# Fitting a helical minibinder to ribosome-binding factor A

How does a helix hold on to a surface where negative charges sit beside exposed hydrophobic side chains? Carboxylates need water or a polar partner, while leucines are better off covered. Bacterial ribosome-binding factor A presents both, largely on loops, and here an 82-residue minibinder has to accommodate them together. Every structure and binding effect below is computed, not measured.

Target: MSRRSNNGSARQYPRTARLNELLREIIAEEIDHLDDDRLQLLTVTSVVVDGDLRHAQVFYDSLQGEEGDAEILEALGEMRWKLQGAIARQARMKHTPGLSFAPDHGVRSGARIESLLAELPEPGPEPTES

Starting binder: SEREVRATIEYMRRVAGGGAPYERIRAGAEEVFRRVSVKTMVRVSKEVRKVKDPEVKKDLRRFLRIYTKVARKARREALLRQ

Each mutant is built on the incumbent, the best design so far, and compared with it. All substitutions are in the binder.

## R76Y

R76Y outperforms the starting design in silico and becomes the incumbent. Neither arginine nor tyrosine at this helix 4 position touches the target steadily. The binder settles into a different pose, but no direct contact explains the gain.

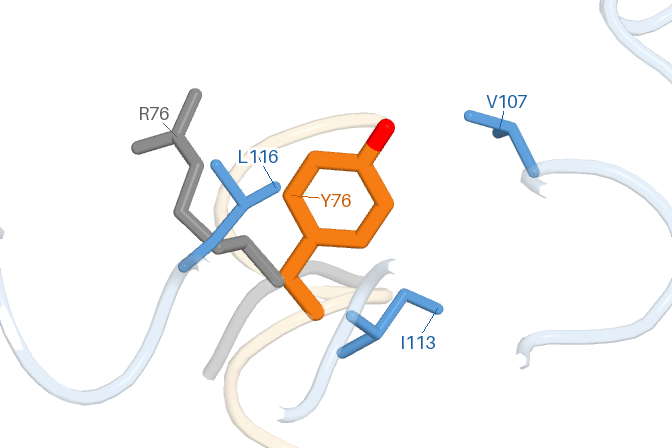
R76Y near target V107, I113 and L116, with the old side chain gray, the new one orange and target residues blue. Here and below, any dashes link polar atoms that lie close in one sampled model; the text follows the consensus of the predictions, so the two can differ.

## V42I, Y76F and L80V

With V42I, Y76F and L80V, the modelled interface deteriorates sharply. In helix 3, V42 lies against target L41 and Q64; isoleucine keeps only Q64 as the pose moves. Positions 76 and 80 have no stable partner before or after. The extra bulk at 42 may fit poorly, though any of the three could be responsible.

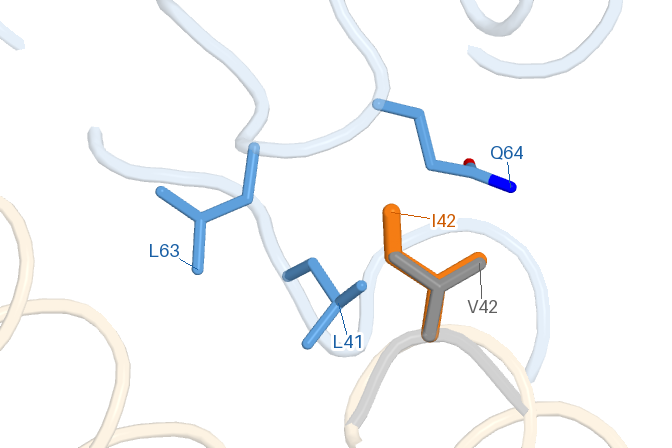
V42I beside target L41, L63 and Q64.

## R49Y and R61Y

The pair R49Y and R61Y is predicted to be strongly deleterious. R49, in helix 3, rests on target D37 and pairs with E71. R61, in helix 4, forms salt bridges with target D35 and D37, hydrogen-bonds to the D35 backbone and touches Q40. The mutant cannot be placed reliably, plausibly because neutral rings cannot supply the charge these acids favor.

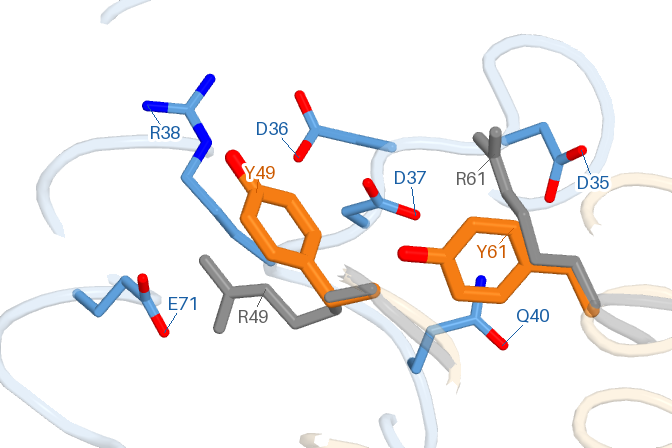
R61Y and R49Y overlaid on the earlier pose, near target D35, D37, Q40 and E71.

## K46L, L64M and L80K

Combining K46L, L64M and L80K gives what is expected to be a much weaker binder. Leucine at 46, in helix 3, forfeits a salt bridge to target E67. Methionine at 64, in helix 4, only grazes target Q40 and L41, as leucine did, and position 80 stays unengaged. In the shifted pose, binder T68 gains a hydrogen bond to the target's Q40 backbone, apparently too little to compensate.

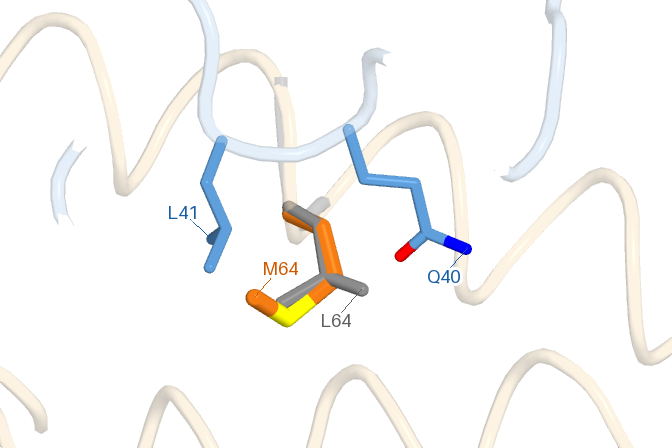
L64M next to target Q40 and L41.

## V38M, R62E and L64V

V38M, R62E and L64V together underperform badly in silico. Methionine at 38, in helix 3, makes fuller contact with target L63, and V64 settles against target Q40. Binder T68 again bonds to that glutamine's backbone, but binder R65 loses its salt bridge to target D35. Position 62 has no lasting contact either way, although reversing its charge could be costly near an acidic surface.

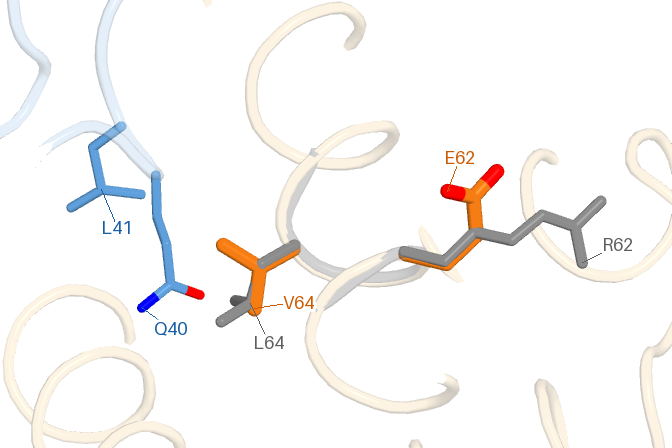
L64V and R62E, with target Q40 and L41.

## V42L and L64Q

The combination of V42L and L64Q is computed to be highly unfavorable. The pose shifts, and L42 keeps target Q64 while trading L41 for L63. The binder's new glutamine still only brushes target Q40 and L41. Both enlargements of V42 have now lost L41, which suggests a fit suited to valine, although neither is tested alone.

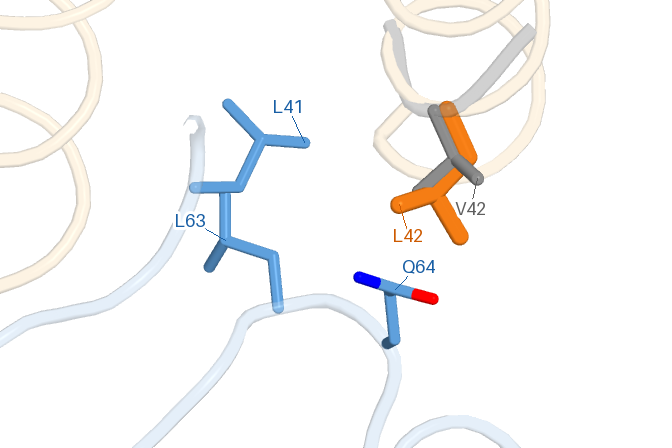
V42L among target L41, L63 and Q64.

## S45M

On its own, S45M is predicted to be strongly deleterious. This helix 3 serine touches target L41, and the longer methionine reaches Q40 and Q64 as well. Covering more surface does not help here, and the contacts do not reveal why.

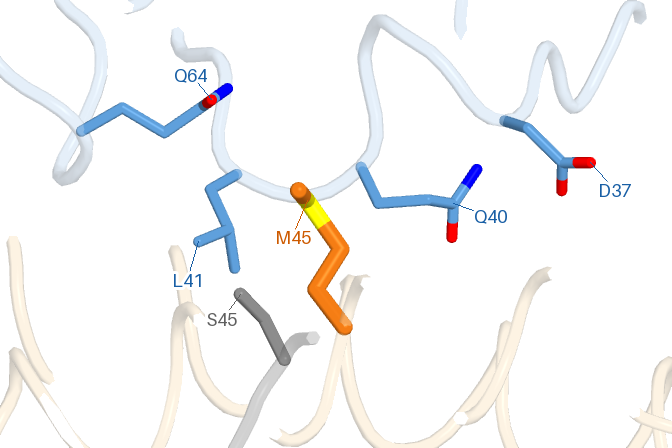
S45M with target D37, Q40, L41 and Q64.

## R65E, Y67M and L80W

The mutant carrying R65E, Y67M and L80W is expected to be a far weaker binder, and has no dependable pose. In the incumbent's helix 4, R65 lies on target D32 and pairs with D35, Y67 covers target L63, and L80 is unengaged. A glutamate facing those aspartates would probably be repelled, though the other substitutions may contribute.

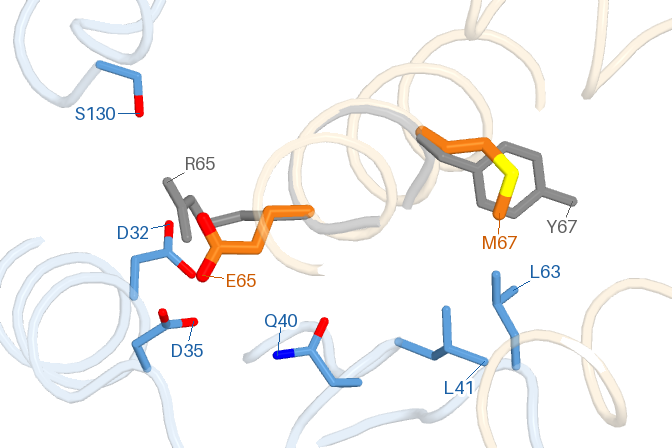
R65E and Y67M overlaid on the earlier pose, near target D32, D35, L41 and L63.

## R49A

R49A alone makes the modelled interface deteriorate greatly. Alanine still touches target D37 but cannot form the salt bridge to E71. The binder also moves, and its R65 switches salt-bridge partner from target D35 to D32. In this background, the arginine may help hold the pose.

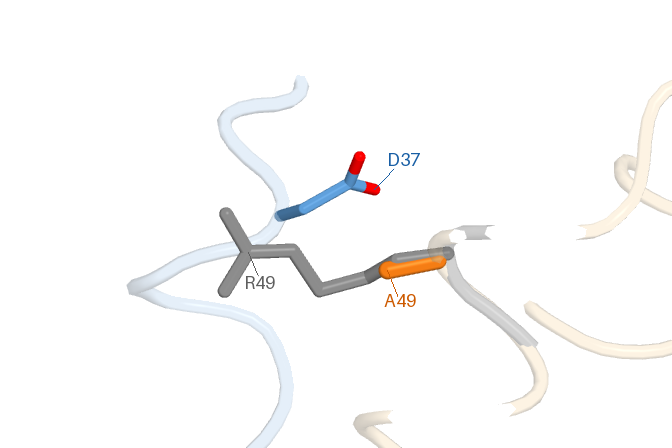
R49A beside target D37.

## L64K and R65F

Together, L64K and R65F are computed to be very unfavorable. Lysine replaces the leucine skimming target Q40 and L41, while phenylalanine removes the charge facing target D32 and D35. No convincing pose emerges, so a positive charge one position along does not appear to replace the one lost.

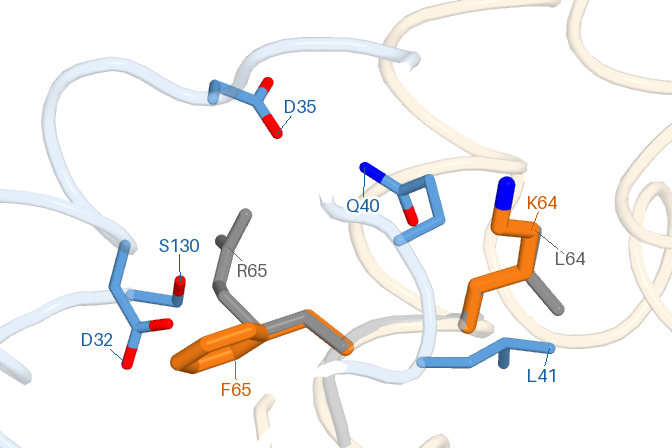
R65F and L64K overlaid on the earlier pose, near target D32, D35, Q40 and L41.

## S45M, R49A and R72M

The triple mutant S45M, R49A and R72M outperforms the incumbent in silico and replaces it. As in the single mutants, M45 spans target Q40, L41 and Q64, and A49 keeps D37 while losing E71. In helix 4, R72 touched target T43, whereas M72 lies across D61, S62 and L63. The pose shifts, and binder T68 hydrogen-bonds to the target's Q40 backbone, K73 pairs with target E122, and Y76 hydrogen-bonds to target D61.

Two substitutions that are each predicted to be damaging thus belong to a better design. Methionine at 72 may allow a seating that suits them, but R72M is never tested alone, so the gain belongs to the set.

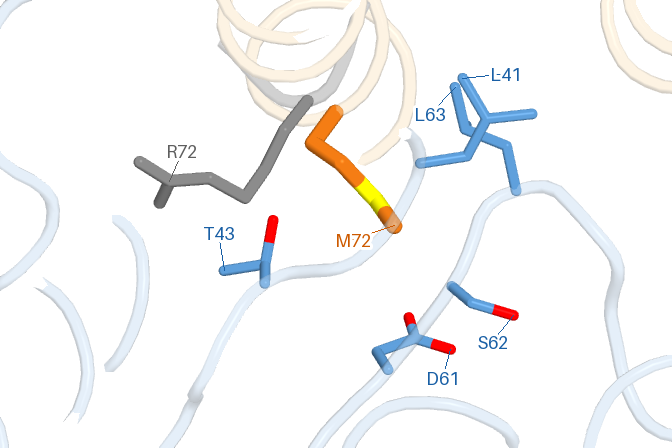
R72M with target T43, D61, S62 and L63.

## A49K and I66N

A49K with I66N is predicted to be neutral, and the incumbent stays. Lysine restores the salt bridge to target E71 and touches R38 as well as D37, while position 66 in helix 4 remains out of contact. As the pose adjusts, binder R61 gains contact with target D37 and binder L80 leaves target L117. These changes may offset one another.

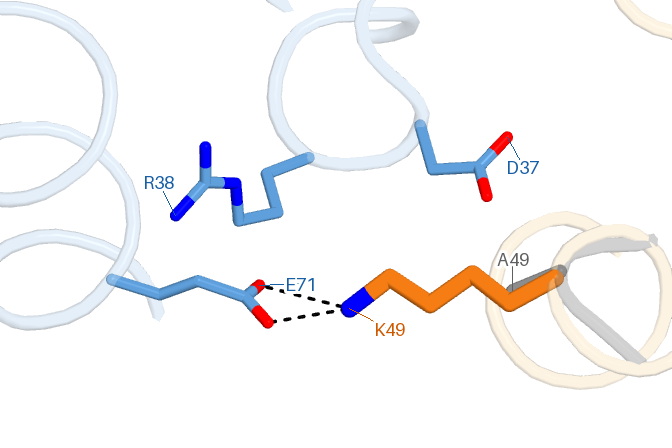
A49K near target D37, R38 and E71.

## R65K and A71V

With R65K and A71V the modelled interface improves, and both are carried forward. R65 touched target D32, paired with D35 and E126, and hydrogen-bonded to Q40. Lysine concentrates on the aspartates, forming salt bridges with D32 and D35 and a hydrogen bond to the D32 backbone. Valine at 71, in helix 4, offers target L63 a larger hydrophobic partner than alanine did. Binder K69 picks up target L120, while binder L80 loses target L117. Either substitution could account for the gain.

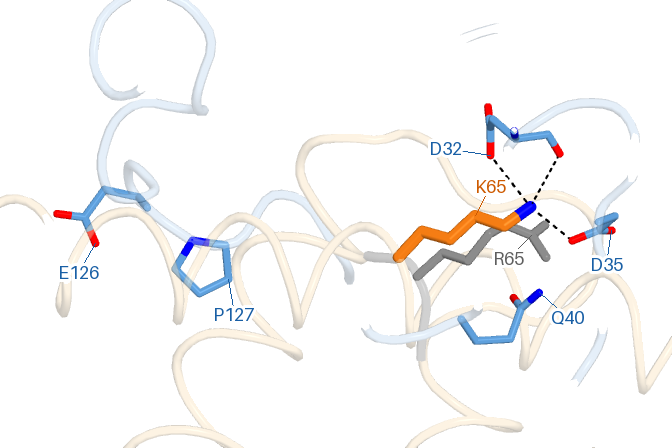
R65K with target D32, D35, Q40 and E126.

## L64G and Y76F

L64G combined with Y76F underperforms by a wide margin in silico. L64 now sits against target Q40 and L41, which glycine scarcely reaches; glycine also tends to destabilize helices. Y76 hydrogen-bonds to target D61 and nestles against V107, L116 and L117, whereas phenylalanine, lacking the hydroxyl, holds none of these. The pose shifts, binder M45 loses target Q64, and binder K69 and K73 lose target L120. Both substitutions are plausible causes.

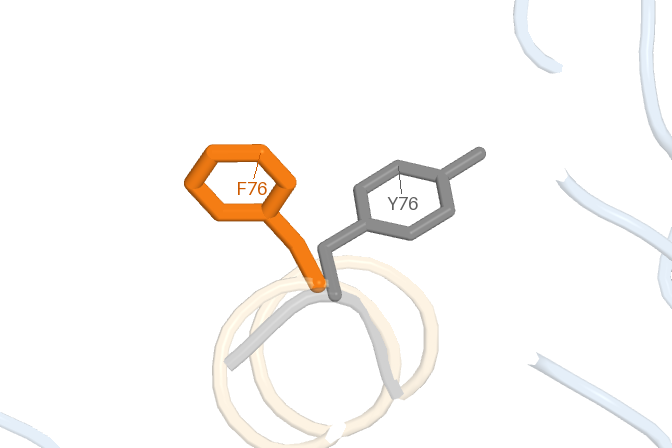
Y76F, with no target residue close enough to be drawn.

## V38I and A49R

V38I plus A49R is computed to be unfavorable. Isoleucine touches target L63 just as valine does, and arginine keeps target D37 while recovering the E71 salt bridge. The contacts leave the decline unexplained, but restoring that bridge again brings no net benefit.

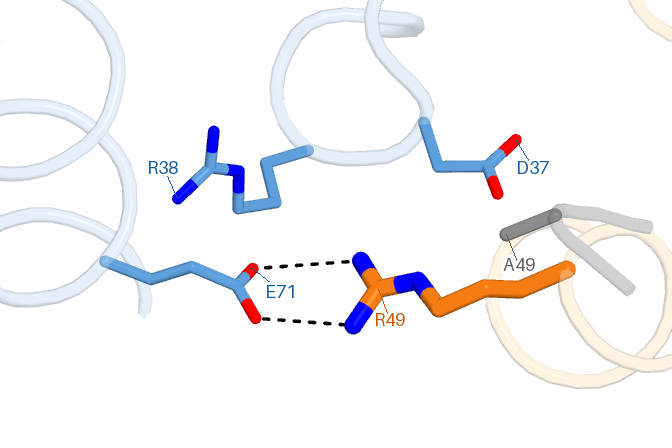
A49R near target D37, R38 and E71.

## E23F and Y67V

Introducing E23F and Y67V is expected to give a weaker binder. Position 23, in helix 2, has no persistent target contact in either form. Valine at 67 loses tyrosine's contact with target L63, probably because it is too short. Binder L80 regains target L117, but binder M45 loses target Q64 and binder K69 loses target L120.

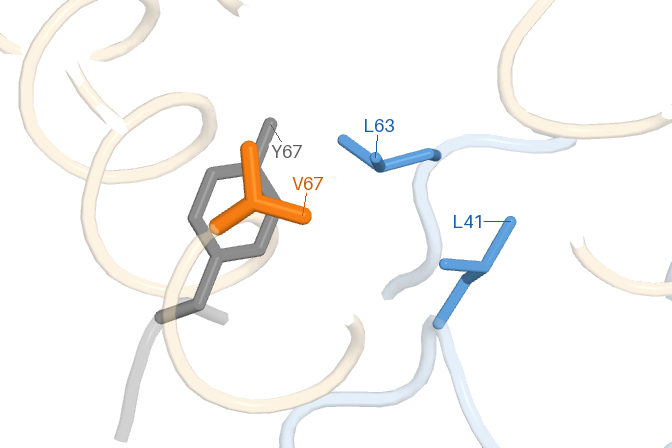
Y67V beside target L41 and L63.

## E23Q, K65M and L80M

E23Q, K65M and L80M are jointly predicted to be severely deleterious, leaving the pose uncertain. E23 has no contact to lose, whereas L80 now lies along target G110, I113 and E114. Methionine at 65 has roughly lysine's reach without its charge, so it cannot pair with target D32 and D35. Every mutant lacking a positive charge at 65 has lost a reliable pose, though each also carries other substitutions.

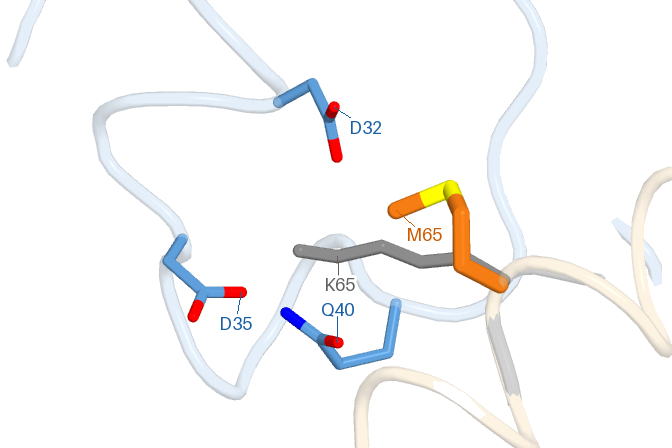
K65M overlaid on the earlier pose, near target D32, D35 and Q40.

## What the target wants

The best design carries S45M, R49A, R65K, A71V, R72M and R76Y. It far outperforms the start in silico, and its interface is predicted with confidence.

Best binder: SEREVRATIEYMRRVAGGGAPYERIRAGAEEVFRRVSVKTMVRVMKEVAKVKDPEVKKDLRRFLKIYTKVVMKARYEALLRQ

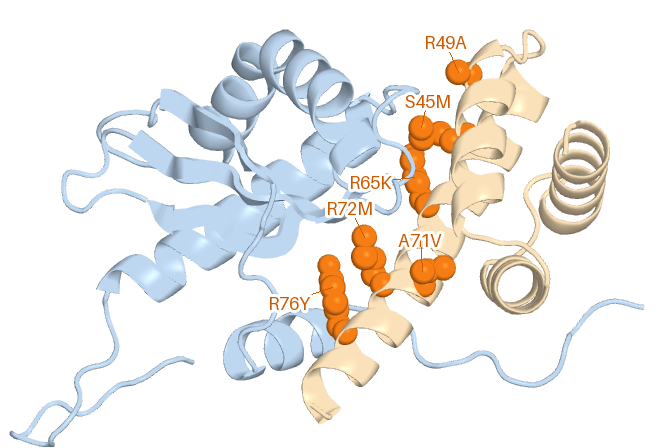
The whole final complex, with the target pale blue, the binder pale orange and side chains that differ from the start as orange spheres.

The predictions favor positive side chains facing the target's acidic patch: binder K57 and R61 at D37, R61 and K65 at D35, and K65 at D32. Charge at 49 appears dispensable once the binder carries M45 and M72.

Beside that patch, the models favor mostly nonpolar packing. Binder V38, Y67, V71 and M72 surround target L63, M45 and L64 cover target Q40 and L41, and V42 meets target Q64. Binder T68 touches both leucines and bonds to the Q40 backbone. Further along helix 4, tyrosine at 76 combines a hydrogen bond to target D61 with a ring against V107, L116 and L117. Binder K73 pairs with target E122, and L79 and L80 meet the target helix around I113.

The predictions disfavor mutants that remove the charge at 61 or 65, replace L64, enlarge V38 or V42, or give up the tyrosine at 67 or 76. Those warnings all come from combined substitutions, so individual blame is uncertain. Context matters too: M45 and A49 are each computed to be unfavorable alone, yet both belong to the best design alongside M72.